An arginine, long and positively charged, stands out among the mostly hydrophobic helical residues at this site on a histidine kinase from a Rhizobium bacterium. The binder is a 70-residue miniprotein. Every structure and binding effect here is computed, not measured.

Target sequence: MTIPAKSVMTTSLVTVSPDTTVAEAARRMLIHHVTALPVVDPDNRPLGLISEGDVMRHFGAQFQSKRAQWLRMLAEGEALAPEFLAEIRLNQQQVREIMHTTIISADEEASLAELADLMLRHGIKRVPILRDGVLVGIVSRADVVRAVVEKLDDLLEPTG

Starting binder: MLIEELKEATEILYAIFSSILKDRGGPEELREFEEIFDRDVKSDEGGSIESLIRFVKLILKFFERYFENL

That arginine is Arg141. Below, Met1 and residues numbered above 70 are the target's, and all others are the binder's. Each mutant is made from the parent, the best design so far.

Problem: Leu6 grazes Leu152 and Leu156, and loop residue Phe67 grazes Ala142. Is a colleague right that Leu6 to Asn with Phe67 to Leu should bind more poorly than the parent?

Solution: Yes, far more poorly in the prediction, which cannot place the binder reliably. Such light contacts explain little; perhaps these residues support the binder's own fold.

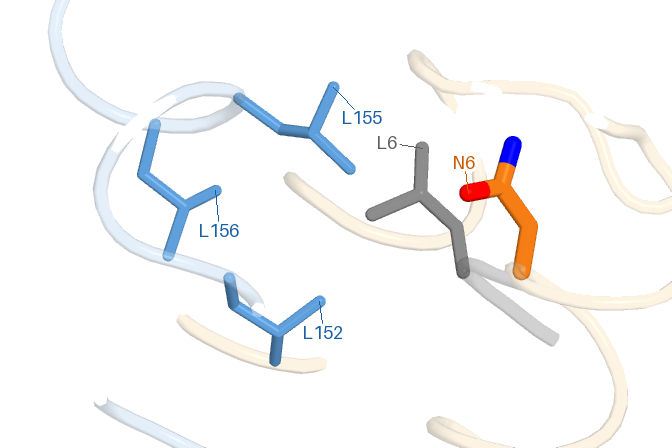
Leu6 to Asn near Leu152, Leu155 and Leu156, with the old side chain gray, the new one orange and target residues blue. These views use one predicted model apiece and draw its polar contacts as dashes; the text goes by what most predictions agree on, which may be fewer bonds.

Problem: Glu5 rests against Leu155, and Ile16 nestles among Ala116, Arg141, Val144 and Val145. With Glu5 to Gln and Ile16 to Gln, does the binder become less sticky?

Solution: Yes, it is predicted to be much less sticky, with no dependable pose. Burying a polar amide in Ile16's largely hydrophobic pocket is a plausible cause.

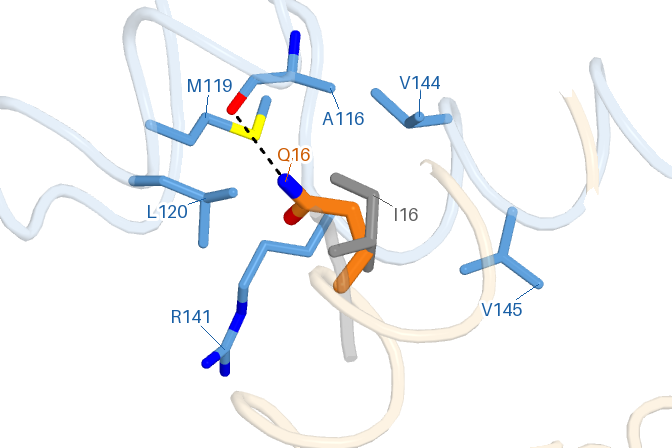
Ile16 to Gln among Ala116, Arg141, Val144 and Val145.

Problem: Glu8 touches Met1 and hydrogen-bonds to its backbone, Leu13 meets Val145 and Val148, Ile53 meets Leu156, and Phe63 meets Val145. Would Glu8 to Arg, Leu13 to Tyr, Ile53 to Val and Phe63 to Asp together beat the parent?

Solution: Probably not; the mutant is computed to fall far short, its position uncertain. Tyrosine's bulk and aspartate's charge may both sit badly against Val145.

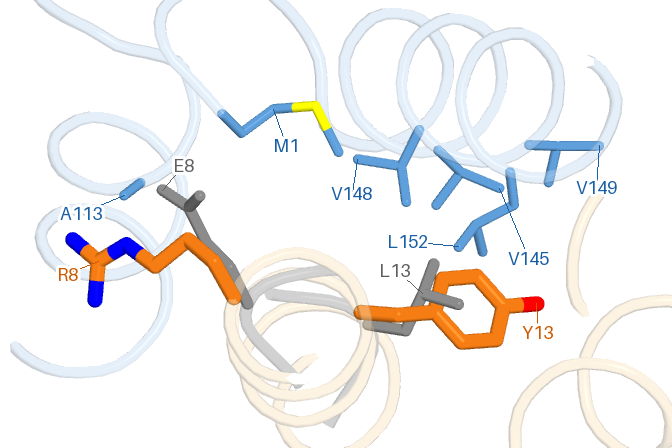
Leu13 to Tyr and Glu8 to Arg, with Met1, Val145 and Val148.

Problem: Glu5 contacts Leu155, Glu8 contacts Met1, Leu13 covers Val145 and Val148, and Asp23 forms a salt bridge with Arg141. Do Glu5 to Ser, Glu8 to Tyr, Leu13 to Phe and Asp23 to Met weaken or strengthen the grip?

Solution: They greatly weaken the predicted grip, and no clear pose emerges. Methionine cannot form the salt bridge, and a ring may crowd the valines.

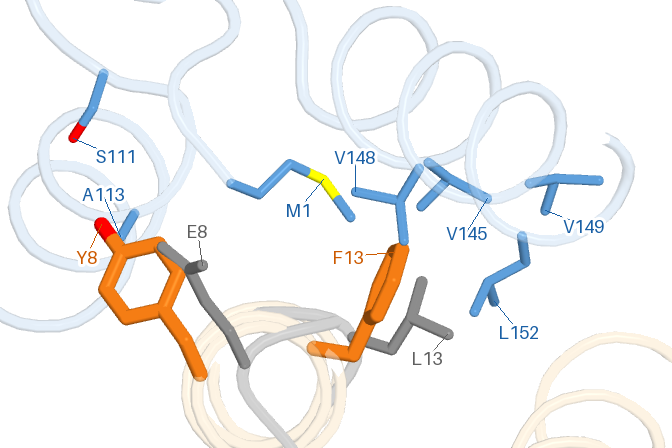
Leu13 to Phe and Glu8 to Tyr, laid onto the parent's pose near Met1, Val145 and Val148.

Problem: Could Glu5 to Leu, beside Leu155, and Ile16 to Leu, in the pocket lined by Ala116, Arg141, Val144 and Val145, give a tighter hold?

Solution: No, the modelled hold is looser. Leu5 still meets Leu155, while Leu16 keeps its neighbors except Val145. Leucine branches farther from the backbone than isoleucine and may fill the pocket less well.

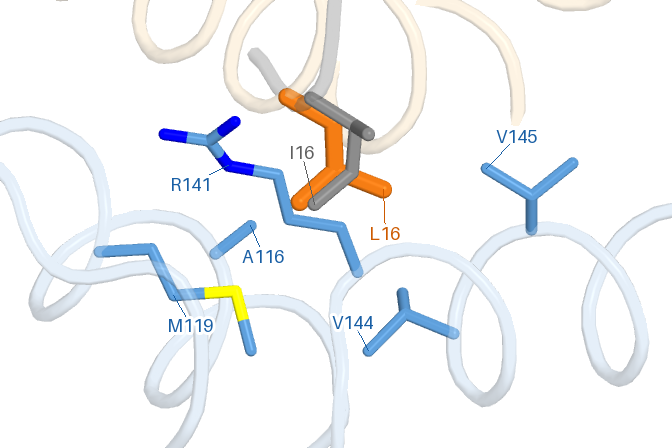
Ile16 to Leu beside Ala116, Arg141, Val144 and Val145.

Problem: Glu8 and Lys22 hydrogen-bond to the backbones of Met1 and Leu120, respectively; Ile20 leans on Arg141, and Phe63 on Val145. True or false: with Glu8 to Phe, Ile20 to Tyr, Lys22 to Phe and Phe63 to Met, the binder no longer matches the parent.

Solution: True; predicted binding is far poorer and the placement unreliable. Phenylalanine side chains cannot make either hydrogen bond, which may contribute.

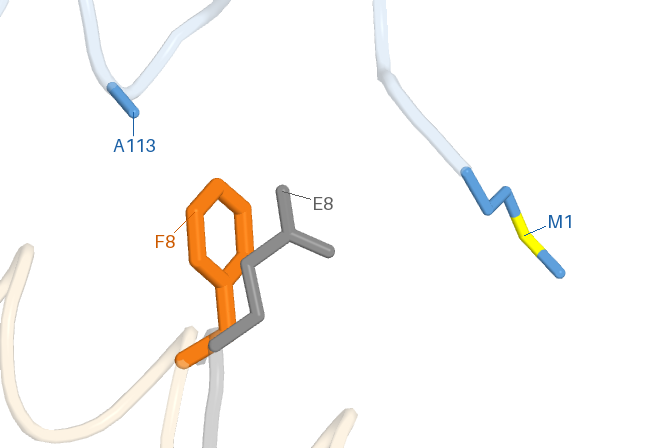
Glu8 to Phe near Met1 and Ala113.

Problem: Is it true that Ile16 to Phe alone, at the contact with Ala116, Arg141, Val144 and Val145, should bind more poorly?

Solution: Yes, far more poorly by computation, with no trustworthy pose. This swap stands alone, so hydrophobicity is evidently not enough here. The pocket seems to need isoleucine's size and shape.

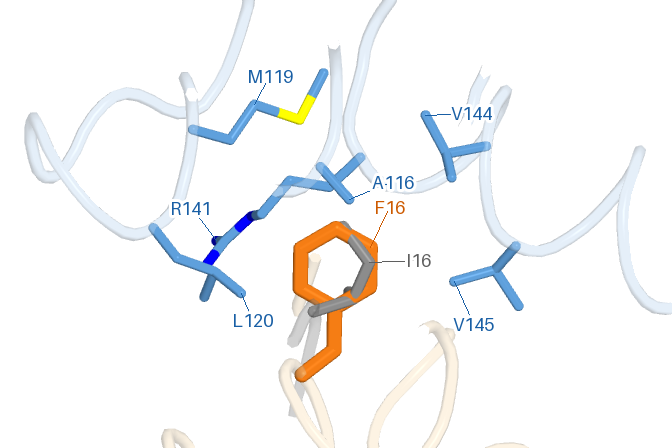
Ile16 to Phe among Ala116, Met119, Arg141, Val144 and Val145.

Problem: Glu8 bonds to Met1, Ile16 fills its pocket, Ile20 touches Arg141, and Lys22 bonds to Leu120. Do Glu8 to Ile, Ile16 to Leu, Ile20 to Met and Lys22 to Pro make the binder less sticky?

Solution: Yes, much less in the model, which finds no settled position for it. Proline may disrupt the first helix, compounding a poorer fit at position 16.

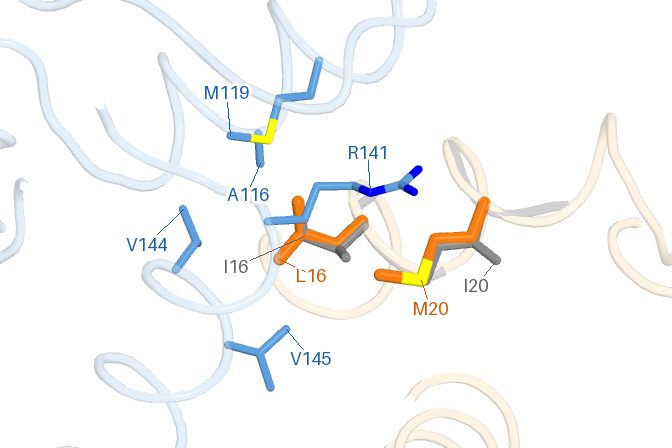
Ile16 to Leu and Ile20 to Met near Ala116, Arg141 and Val145.

Problem: Glu5 meets Leu155, Leu6 brushes Leu152 and Leu156, Ile12 sits against Leu112, Ala113 and Val148, and Asp23 pairs with Arg141. Would a mutant with Glu5 to Asp, Leu6 to Phe, Ile12 to Val and Asp23 to Glu beat the parent?

Solution: Probably not; it is predicted to trail badly, without a reliable pose. Valine may underfill Ile12's hydrophobic niche, though no swap can be singled out.

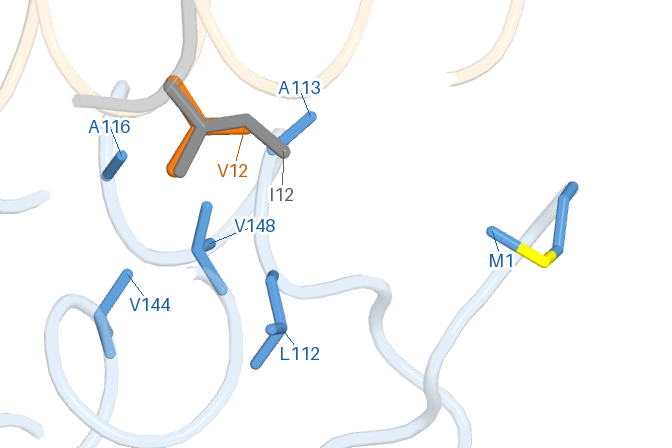
Ile12 to Val beside Leu112, Ala113 and Val148.

Problem: Ile20 lies along Arg141. Does Ile20 to Tyr weaken or strengthen the grip?

Solution: It weakens the computed grip. Tyr20 still touches Arg141, but Lys22 loses its hydrogen bond to the Leu120 backbone. The larger ring may nudge this end of the helix out of place.

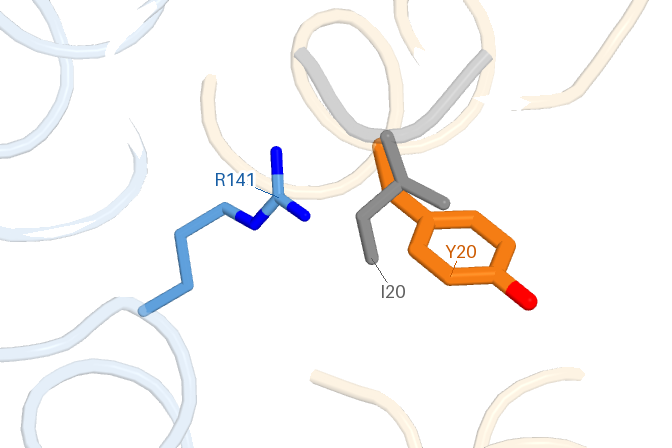
Ile20 to Tyr against Arg141.

Problem: Ala9 touches Leu152, and Asp23 pairs with Arg141. Could Ala9 to Leu with Asp23 to Glu give a tighter hold?

Solution: Yes, the predicted hold is tighter, and this mutant becomes the parent. Leu9 reaches Val148 and Lys151 as well as Leu152, Glu23 bridges to both Lys125 and Arg141, and Asn69's backbone gains a hydrogen bond to Arg141. Leucine probably fills spare hydrophobic space while glutamate extends the charge's reach, but their shares cannot be separated.

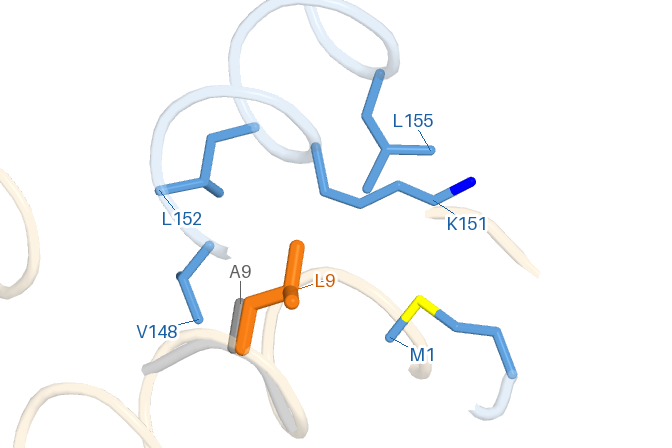
Ala9 to Leu near Val148, Lys151 and Leu152.

Problem: Leu2 touches Leu155, Lys22 bonds to Leu120, Glu23 pairs with Lys125 and Arg141, and Val56 skims Leu152. True or false: Leu2 to Gln, Lys22 to His, Glu23 to Leu and Val56 to Leu leave the binder behind the parent.

Solution: True; it is predicted to bind far less well, and its pose is doubtful. Leaving the basic pair without its acidic partner is one likely cost.

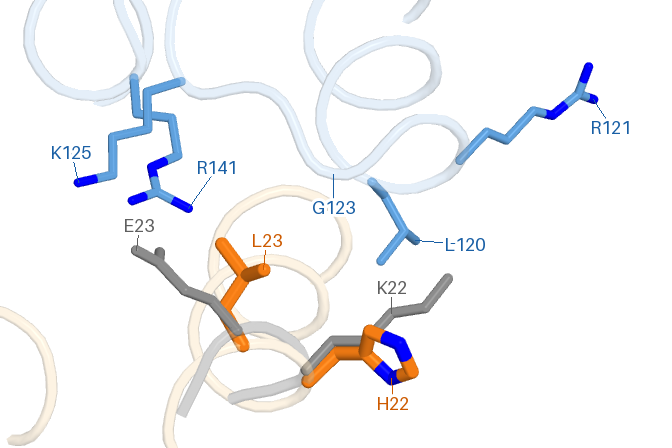
Glu23 to Leu and Lys22 to His, laid onto the parent's pose near Leu120, Lys125 and Arg141.

Problem: Leu13 covers Val145 and Val148, while Glu23 engages Lys125 and Arg141. Is a colleague right to expect poorer binding from Leu13 to Arg with Glu23 to Asp?

Solution: Yes, predicted binding is far poorer, with no convincing pose. Aspartate served in the starting design, so suspicion falls on the long, charged arginine facing the valines.

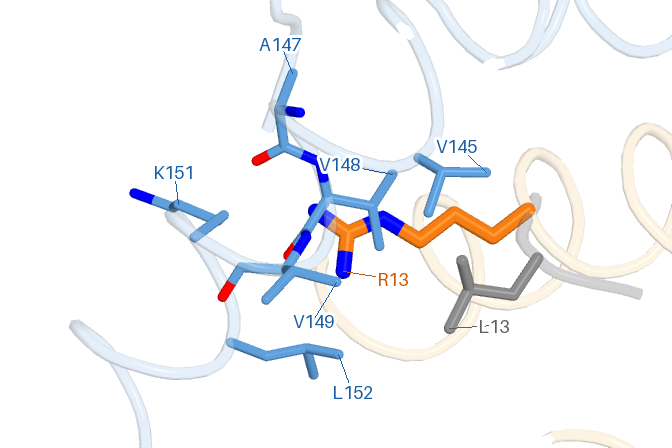
Leu13 to Arg, laid onto the parent's pose near Val145, Val148 and Leu152.

Problem: Ile53, in the third helix, touches Leu156. With Ile53 to Val, does the binder become less sticky?

Solution: No, it is predicted to become stickier, and Val53 is carried forward. It still touches Leu156, so the contacts do not explain the gain. The earlier mutant containing this swap presumably suffered from its other changes.

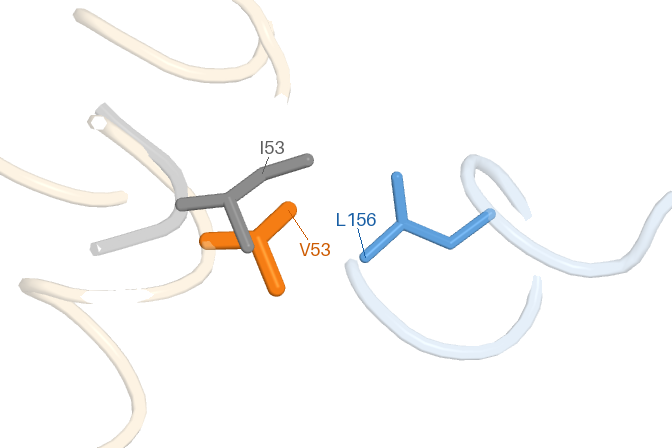
Ile53 to Val beside Leu156.

Problem: Leu6 now touches Leu156, Ser18 and Ser19 meet Leu120, Ser19 hydrogen-bonds to Arg141, and Glu23 pairs with Lys125 and Arg141. Would Leu6 to Tyr, Ser18 to Met, Ser19 to Asp and Glu23 to Asp beat the parent?

Solution: Probably not; the prediction falls far short. Tyr6 shifts to Leu155, and Met18 finds no steady contact. Asp19 gains a salt bridge to Arg141 and Asp23 keeps the parent's pairings, but Asn69 and Leu70 lose touch with Arg141. The added charge may not repay the lost contacts.

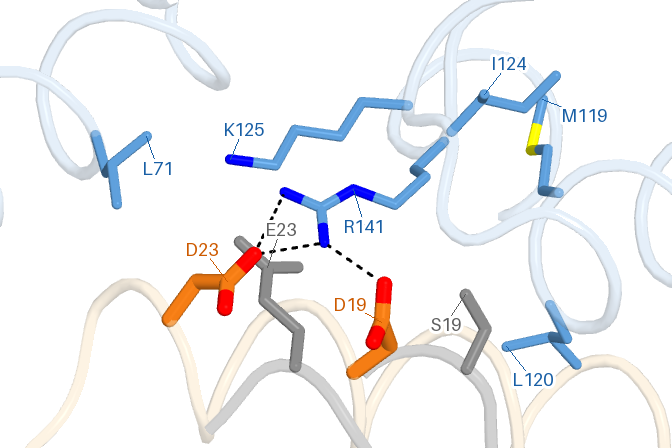
Ser19 to Asp and Glu23 to Asp near Leu120, Lys125 and Arg141.

Problem: Phe17, Ile49 and Lys57 make no steady target contact, while the backbone of loop residue Asn69 bonds to Arg141. Do Phe17 to Leu, Ile49 to Pro, Lys57 to Arg and Asn69 to Asp weaken or strengthen the grip?

Solution: They strengthen the modelled grip, and all four enter the parent. Asp69 keeps the backbone bond and the others stay off the target, so contacts offer no explanation. Negative charge near Arg141 or a steadier fold might help.

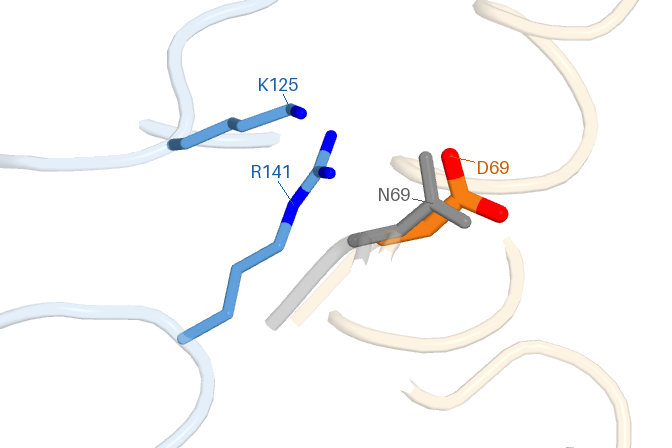
Asn69 to Asp near Lys125 and Arg141.

Problem: Leu13 lies on Val145 and Val148, and loop residue Gly46 has no lasting target contact. Could Leu13 to Ala with Gly46 to Thr give a tighter hold?

Solution: No, the computed hold is far looser. Ala13 keeps only Val148, and Thr46 stays off the target. Leu17 now meets Val145, Phe63 reaches Arg146, and Ile16 trades Val144 for Leu120, while Ala15 loses Ala116 and Ser18 loses Leu120. The helix may be shifting to fill a gap left by leucine.

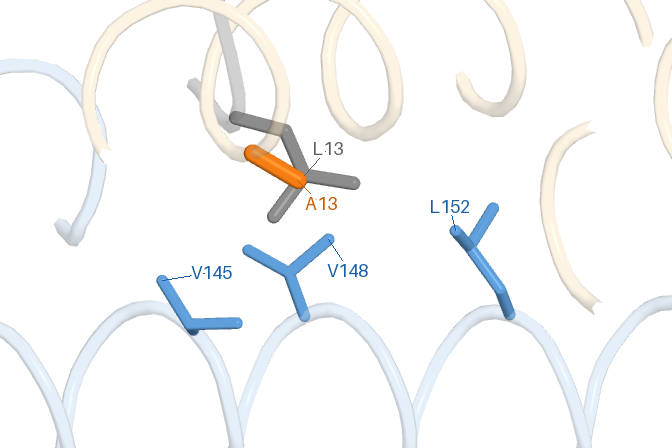
Leu13 to Ala near Val145, Val148 and Leu152.

The best design overall carries Leu9, Leu17, Glu23, Pro49, Val53, Arg57 and Asp69. It is predicted to bind far better than the start, with a confidently modelled interface.

Final binder: MLIEELKELTEILYAILSSILKERGGPEELREFEEIFDRDVKSDEGGSPESLVRFVRLILKFFERYFEDL

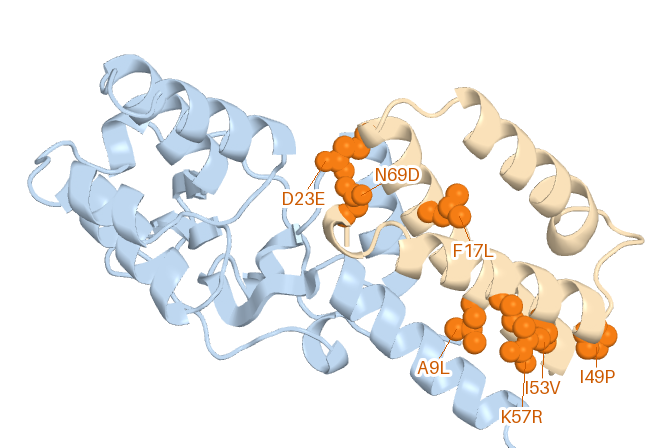
The final complex, with the target pale blue, the binder pale orange and side chains that differ from the start as orange spheres.

The predictions favor a first helix that lays aliphatic side chains along the target's hydrophobic surface: Leu9 against Val148 and Leu152, Ile12 against Leu112, Ala113 and Val148, Leu13 across Val145 and Val148, and Ile16 between Ala116 and Val144. Val53, Leu60 and Phe63 add hydrophobic support from the third helix. Around Arg141, they favor a small hydrogen-bonding serine at 19, isoleucine at 20, an acid at 23 and a close approach by the binder's tail.

They disfavor aromatic rings at 16 and 20, each tested alone. Mutants that replaced Leu13, put leucine or glutamine at 16, or removed the acid at 23 also fared worse, though always with other swaps present.